# An antibody Fv against a Chryseobacterium T9SS sorting domain

A lysine on a target loop stood out in this site, held between acidic side chains of VL and a tyrosine of VH. It belonged to the T9SS type A sorting domain-containing protein of Chryseobacterium scophthalmum. All structures and outcomes here were predicted by computation, and none was measured.

Target sequence: MILYNNPNNGNFSLKGNILEKETCTIKLYDMTGKFIHSQTLEKNKSQNIYLKEKLIRGTYMVQVNDSKNNNLANIKMIVKN

Starting Fv: VH: QVQLVQSGAEVKKPGSSVKVSCKASGGSFLNGIFSWVRQAPGQGLEWMGWINVILGITNYAQKFQGRVIITADESSNTAYMELNSLKSEDTAVYYCAKTWYTNTDPDNPKPQKLNVIWGQGTMVTVSS VL: DIVLTQTPLSLPVSLGDQASISCRSSQSLVDYLGINELHWYLQKPGQSPKLLIYKASNRASGVPDRFSGSGSGTDFTLKISRVEAEDLGVYFCSQLLENRPVTFGAGTKLELK

This is the structural model for those sequences.
Amino acid sequence: MILYNNPNNGNFSLKGNILEKETCTIKLYDMTGKFIHSQTLEKNKSQNIYLKEKLIRGTYMVQVNDSKNNNLANIKMIVKN
Amino acid sequence: QVQLVQSGAEVKKPGSSVKVSCKASGGSFLNGIFSWVRQAPGQGLEWMGWINVILGITNYAQKFQGRVIITADESSNTAYMELNSLKSEDTAVYYCAKTWYTNTDPDNPKPQKLNVIWGQGTMVTVSS
Amino acid sequence: DIVLTQTPLSLPVSLGDQASISCRSSQSLVDYLGINELHWYLQKPGQSPKLLIYKASNRASGVPDRFSGSGSGTDFTLKISRVEAEDLGVYFCSQLLENRPVTFGAGTKLELK
């Protein structure tokens, strides 16, 4: 599971074989654990995420879960303006 | 319910180091942050730093930068704070605290409950 | 660092009195979601602090409704409508604004006259 670009401006992509095979969910948290965003990812090899909310500069955690809500990955994301 | 149990009191000499442990039980160790806060006798609360265990990221108060090391061990559900080059002014009760958010509406980030649980405190006395 | 100034530092009361404690911040505590990140703790003698009020006005679990918080931006107030013996101790305000260092007010000691 790869997140790019990293760093980014709050717009990023995910790539991984599991994203082709089943529907997944992402959840975005700030580094203090505050919830920011949730999104369902359709069955694709690559997914583009465009956040409506302006994120402040900092470090975030992108949690990727499968269709049964099992955690697949926790990815560190760096936001720069 | 989350509980935090800290290691016992310590008496240290100036120039030495102390490492205080904080064992979590009754909840997820990985969510949120663990903070270390100290309280000198008769004084207020002083934040030392925190760790996000999942991300492996620490944030230290400027006053303690270079003297404090905050770590976590996921296998034992334990956070640690090490304070080096101890001085008599470091005599205090050292608290760990766990802070995490519960999202009450998973589709909306605004309605989030803050949760904070504190350990019982660890007295560290620094004297010659 | 964000400085939190509490007043008064000592608040002598009789049981049944109303009590009011102020916390003033050197900077706005409104986060990027529009939420005031000001929190109140009570530390009873010989005990660890406990969360009372979070995000300026929300009572933590198990906190009686005689406790209320108000304010926004830089000026915040904690009120106790009728002080009980179990309310005695030191009250701290604290902020956890985004990725900034955590700070505390100096504390307000609520004590019997």
């Amino acid at each position: 599971m790869i997140l790019y670009n990293n760093p980014n401006n709050g717009n990023f992509s995910l790539k991984g074989n599991i994203l082709e095979k089943e529907t997944c969910t992402i959840k975005l948290y700030d580094m203090t654990g505050k919830f920011i965003h949730s999104q369902t990812l359709e069955k694709n090899k690559s997914q583009n995420i465009y956040l409506k909310e302006k994120l402040i500069r900092g470090t975030y955690m992108v949690q990727v879960n499968d269709s049964k809500n099992n955690n697949l990955a926790n990815i560190k994301m760096i936001v720069k303006n | 319910q989350v509980q935090l149990v800290q290691s016992g009191a310590e008496v240290k000499k100036p120039g030495s180091s102390v490492k205080v442990s904080c064992k979590a039980s009754g909840g997820s160790f990985l969510n949120g942050i663990f903070s270390w806060v100290r309280q000198a006798p008769g004084q207020g609360l002083e934040w030392m730093g925190w760790i996000n265990v999942i991300l492996g990221i620490t944030n230290y108060a400027q006053k303690f930068q270079g003297r404090v090391i905050i770590t976590a061990d996921e296998s034992s559900n334990t956070a640690y704070m090490e304070l080096n080059s101890l001085k008599s002014e470091d005599t205090a009760v050292y608290y760990c605290a766990k802070t995490w958010y519960t999202n009450t509406d998973p589709d909306n980030p605004k309605p989030q409950k803050l949760n904070v649980i504190w350990g019982q405190g660890t007295m560290v006395t620094v004297s010659s | 660092d964000i400085v939190l100034t509490q007043t008064p530092l000592s608040l002598p009361v009789s049981l049944g009195d109303q009590a009011s404690i102020s916390c003033r911040s050197s900077q706005s505590l409104v986060d990027y979601l529009g939420i005031n990140e000001l929190h109140w703790y009570l530390q009873k003698p010989g005990q660890s602090p406990k969360l009372l009020i979070y995000k300026a006005s929300n009572r933590a679990s198990g906190v009686p409704d005689r406790f209320s918080g108000s304010g926004s931006g830089t000026d915040f107030t904690l009120k106790i409508s009728r002080v009980e013996a179990e309310d005695l101790g030191v009250y701290f305000c604290s902020q956890l604004l985004e990725n900034r260092p955590v700070t505390f007010g100096a504390g307000t000691k609520l004590e019997l006259k």

Residues were numbered sequentially along each chain, not by an antibody convention. Each variant was compared with the parent sequence, the best design up to that point.

## 1. VH Tyr101Val + Pro106Arg

In CDR-H3, Tyr101 lay against target Gly33 and Lys34, while Pro106 grazed target Phe35 and Ser38. The pair appeared highly detrimental to predicted binding. No reliable complex emerged. Valine may have been too short to cover the loop, but the arginine could also have been responsible.

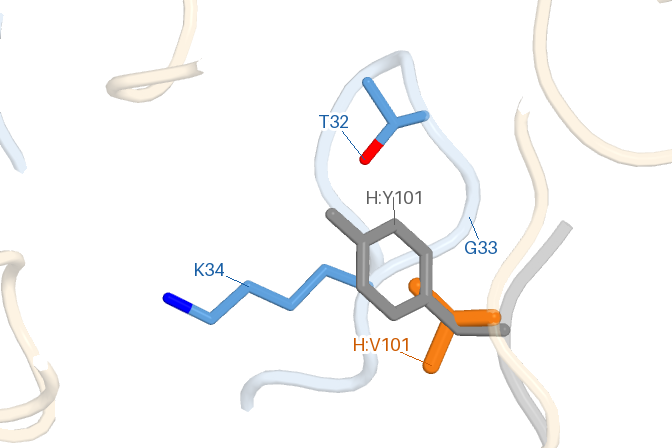
VH Tyr101Val beside target Thr32, Gly33 and Lys34, with the old side chain gray, the new one orange and target residues blue. In every panel, a dashed line is a polar contact in that particular model; a bond that most other predictions lack is treated as absent in the text.

## 2. VH Leu55Arg

Leu55 in CDR-H2 rested on target Met31, Met61 and Lys76. Against the parent sequence, predicted binding was weaker. Arginine kept the methionines but lost Lys76, and the Fv shifted, taking VH Ile54 off target Met61 and Asn74. A positive charge probably suited neither the greasy patch nor the nearby lysine.

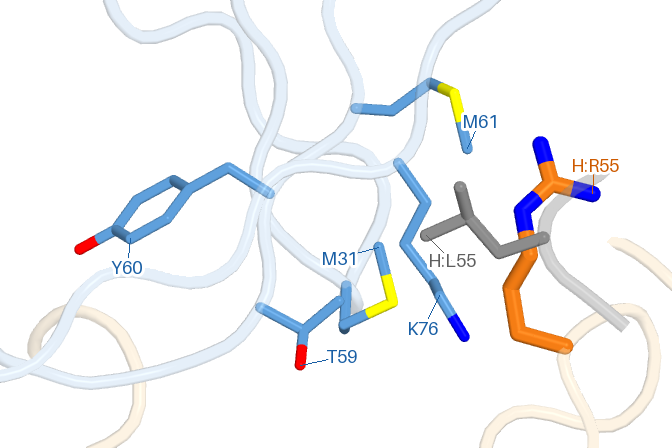
VH Leu55Arg with target Met31, Met61 and Lys76.

## 3. VH Ile33Tyr + Asn52Val

Ile33 in CDR-H1 contacted target Thr32, and Asn52 in CDR-H2 hydrogen-bonded to the backbone of target Met31. The predicted outcome was a large loss of binding, with no dependable placement of the Fv. Valine cannot make that side-chain hydrogen bond, and tyrosine may have crowded the loop.

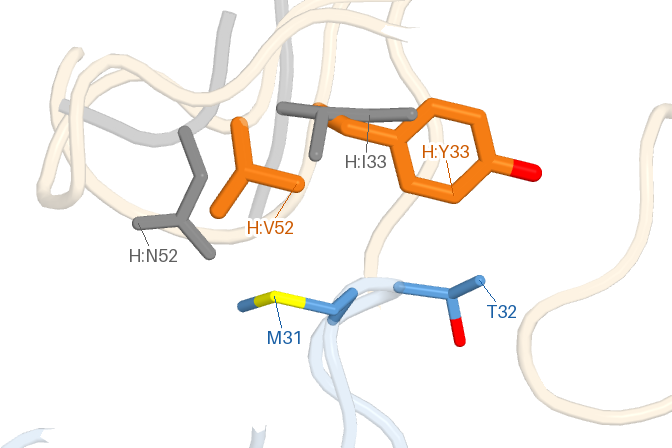
VH Ile33Tyr + Asn52Val with target Met31 and Thr32.

## 4. VL Tyr32Met

Tyr32 in CDR-L1 leaned on target Ile36 and Ile56. With methionine in place, the Fv was predicted to outbind the parent sequence, and the substitution was kept. Met32 held both isoleucines and also reached target Leu55 and Tyr60, so a flexible chain seemed to fit this hydrophobic cluster better than a rigid ring. VL Leu33 and Leu96 also settled onto target Ile36 and Thr32, respectively.

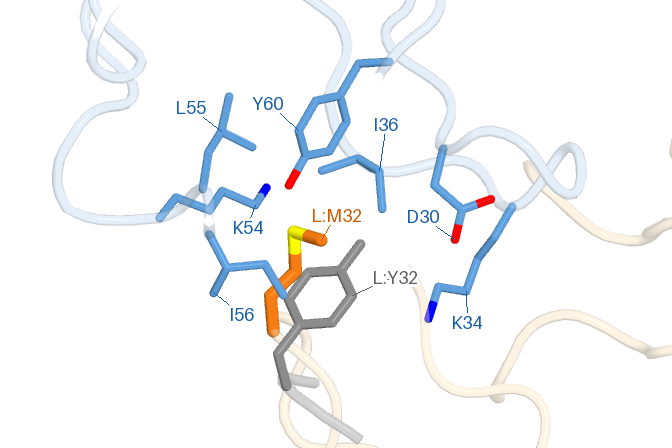
VL Tyr32Met with target Ile36, Leu55, Ile56 and Tyr60.

## 5. VL Leu33Arg

The neighbouring Leu33 sat against target Ile36. Arginine appeared detrimental to modelled binding. It traded that contact for a hydrogen bond to the backbone of target Phe35, which probably did not repay the lost nonpolar packing.

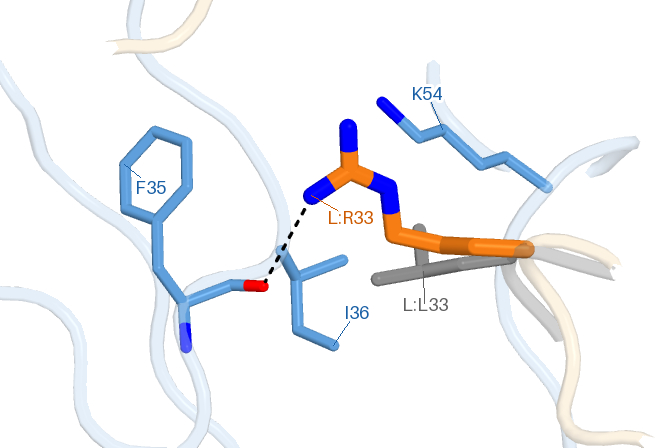
VL Leu33Arg with target Phe35 and Ile36.

## 6. VL Asp31Asn

Asp31 in CDR-L1 formed a salt bridge with target Lys34. Compared with the parent sequence, the variant was computed to be weaker. Asparagine only brushed the lysine, and VL Glu98 slipped off target Ile56. Since the amide is nearly the same size as the acid, the missing charge was the likely cause.

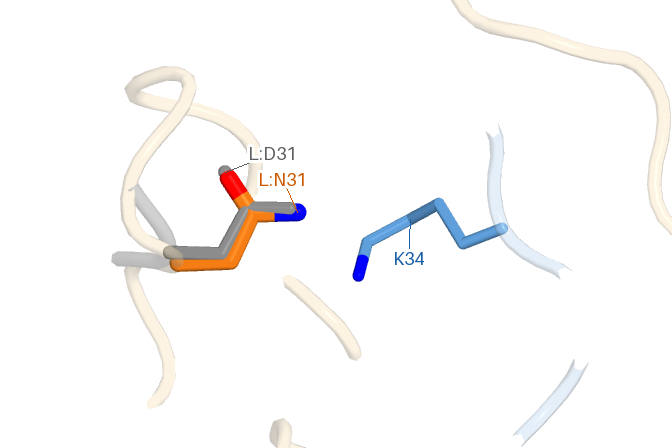
VL Asp31Asn with target Lys34.

## 7. VH Leu55Lys + VL Met32Ala

VH Leu55 now touched target Met61, while VL Met32 spanned target Ile36, Leu55, Ile56 and Tyr60. The outcome was a steep loss of predicted binding, and no credible complex was modelled. Both hydrophobic patches were disturbed at once, one by added charge and one by a shortened side chain, so the effects could not be separated.

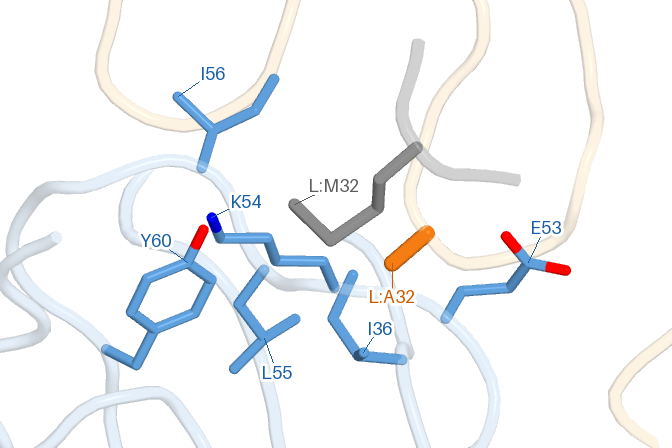
VL Met32Ala with target Ile36, Leu55, Ile56 and Tyr60.

## 8. VH Gly32Thr + Tyr101Leu

Gly32 in CDR-H1 skimmed target Thr32, and Tyr101 covered target Gly33 and Lys34. With both substitutions, the Fv was expected to fall far short of the parent sequence. The threonine found no stable partner, and leucine kept only Lys34, although VH Leu30 and Asn31 gained contacts. Losing the flat ring, or the glycine's backbone freedom, may have outweighed those gains.

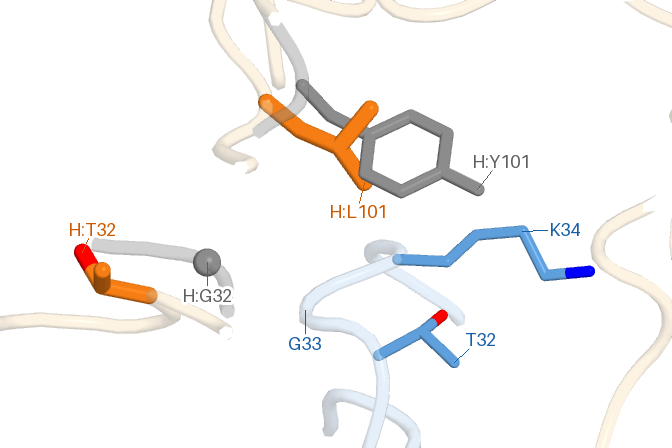
VH Gly32Thr + Tyr101Leu with target Thr32, Gly33 and Lys34.

## 9. VH Thr99Gln

Thr99 in CDR-H3 made marginal contact with target Thr32. Glutamine appeared inconsequential for predicted binding and was not kept. Its contact was just as faint, suggesting that this position contributed little.

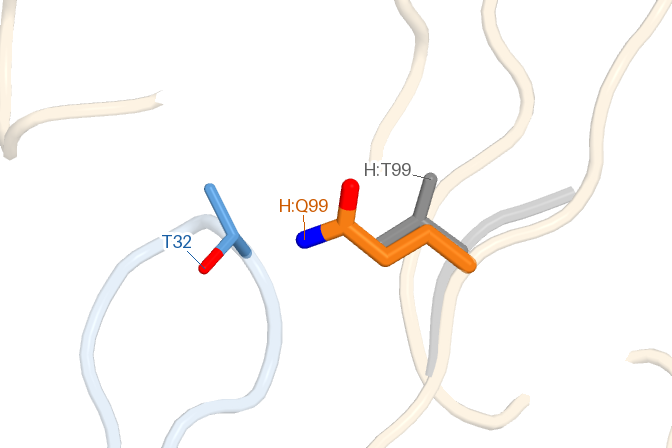
VH Thr99Gln with target Thr32.

## 10. VH Gly32Glu + VL Leu96Met

VH Gly32 lightly touched target Thr32, against which VL Leu96 of CDR-L3 was packed. Relative to the parent sequence, modelled binding was weaker. Neither new residue engaged the target consistently. Lost packing on Thr32 may have mattered, as may replacing the glycine again.

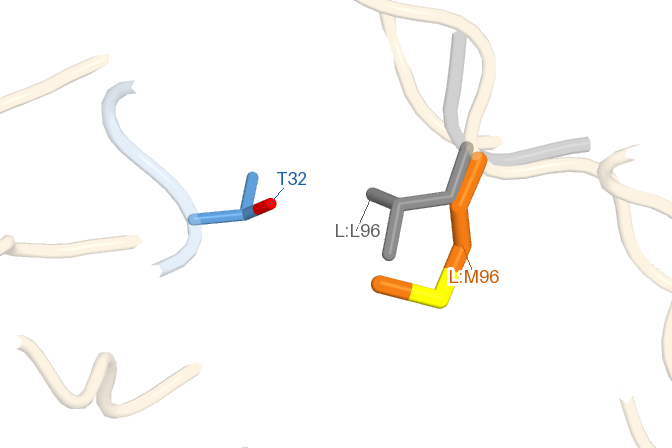
VL Leu96Met with target Thr32.

## 11. VH Tyr101His

Tyr101 still lay across target Gly33 and Lys34. The predicted outcome of histidine was a gain in binding, and it was carried forward. His101 preserved both contacts and added a hydrogen bond to target Thr32. Unlike valine or leucine, it offered a flat ring with polar nitrogens, which plausibly suited this loop.

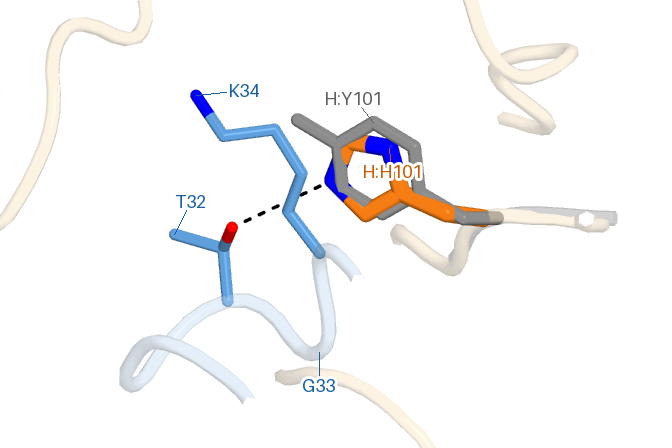
VH Tyr101His with target Thr32, Gly33 and Lys34.

## 12. VH Ile57Val + VL Ile35Asp

VH Ile57 in CDR-H2 rested on target Met31 and Lys76, whereas VL Ile35 in CDR-L1 had no lasting contact. With the pair in place, the Fv was predicted to outbind the parent sequence, and both were kept. Valine retained the same partners, Asp35 stayed unengaged, and VL Asn99 gained a hydrogen bond to the backbone of target Arg57. The contacts of the substituted residues did not explain the gain.

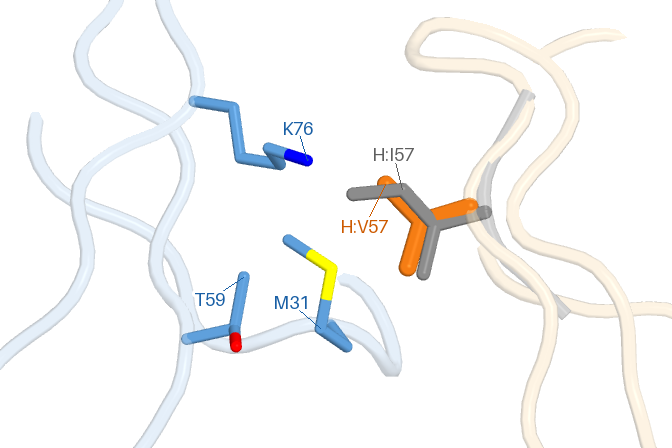
VH Ile57Val with target Met31, Thr59 and Lys76.

## 13. VH Leu30Arg + VL Glu98Ala

VH Leu30 in CDR-H1 had no steady partner, and VL Glu98 in CDR-L3 sat close to the similarly charged target Asp30. The pair appeared beneficial to computed binding and joined the parent sequence. Ala98 packed against Asp30, while the arginine only grazed target Asn74. VL Asp35 now formed a salt bridge with target Lys34, though VL Lys55 also came near that positive charge. Relief of acid–acid repulsion was a plausible reason, but neither substitution was tested alone.

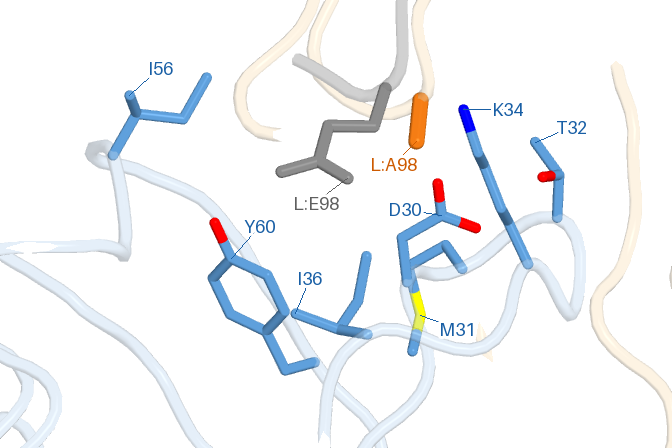
VL Glu98Ala with target Asp30, Lys34 and Ile56.

## 14. VH His101Asn + VL Leu96Phe

VH His101 hydrogen-bonded to target Thr32 and covered Gly33 and Lys34, while VL Leu96 also pressed on Thr32. Against the parent sequence, predicted binding was weaker. Asparagine kept the hydrogen bond and Lys34 but lost Gly33, and phenylalanine still met Thr32. This again hinted that a ring mattered at VH 101, although the bulkier Phe96 may have contributed.

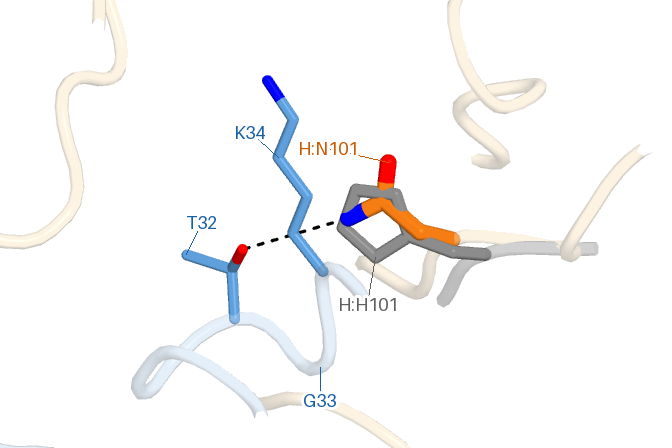
VH His101Asn with target Thr32, Gly33 and Lys34.

## 15. VH Ile33Asn + Gln112Gly

Ile33 contacted target Thr32, and Gln112 in CDR-H3 lay against target Phe35 and hydrogen-bonded to its backbone. The outcome was a predicted loss of binding. Asn33 bonded to the backbone of target Met31, but VH Asn52 lost its own bond there, and Gly112 lost hold of Phe35. New contacts from VL Asn99 to target Gly58 and Thr59 apparently did not compensate.

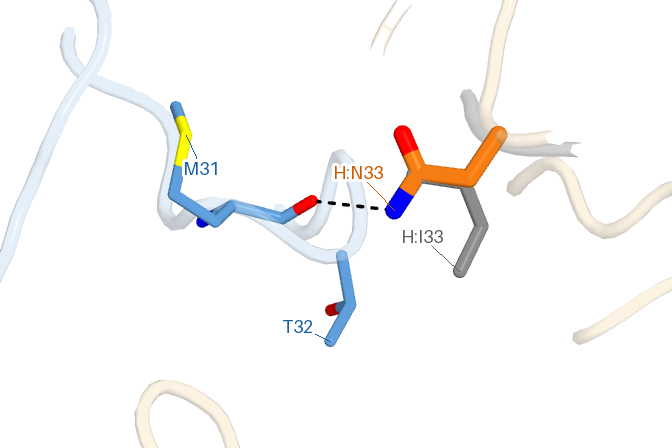
VH Ile33Asn with target Met31 and Thr32.

## The final design and what the target wants

Variant 13 was the best overall, with a confidently modelled interface and far stronger predicted binding than the start. It carried VH Leu30Arg + Ile57Val + Tyr101His and VL Tyr32Met + Ile35Asp + Glu98Ala.

Final Fv: VH: QVQLVQSGAEVKKPGSSVKVSCKASGGSFRNGIFSWVRQAPGQGLEWMGWINVILGVTNYAQKFQGRVIITADESSNTAYMELNSLKSEDTAVYYCAKTWHTNTDPDNPKPQKLNVIWGQGTMVTVSS VL: DIVLTQTPLSLPVSLGDQASISCRSSQSLVDMLGDNELHWYLQKPGQSPKLLIYKASNRASGVPDRFSGSGSGTDFTLKISRVEAEDLGVYFCSQLLANRPVTFGAGTKLELK

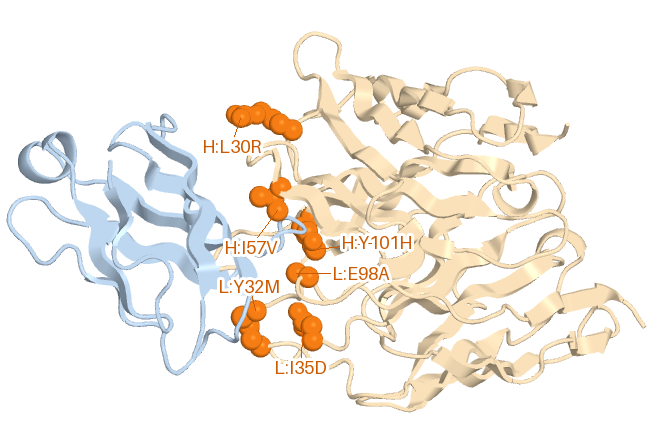
The final complex, with the target pale blue, the Fv pale orange and side chains differing from the start as orange spheres.

The predictions favored a close grip on the target loop from Asp30 to Phe35. Target Lys34 paired with acids at VL 31, 35 and 37, and target Thr32 and Gly33 suited a hydrogen-bonding ring at VH 101. VH Ile33 and VL Leu96 supplied nonpolar packing on Thr32, while VH Asn52 and Gln112 bonded to the loop's backbone.

On either side, the models preferred hydrophobic residues: flexible methionine at VL 32 for target Ile36, Leu55, Ile56 and Tyr60, leucine at VL 33 for Ile36, and leucine at VH 55 for target Met31 and Met61. They argued against positive charge at VH 55 or VL 33 and against neutralizing VL Asp31. More tentatively, since these came from paired substitutions, they disfavored an acid beside target Asp30, replacing VH Gly32 and losing the ring at VH 101.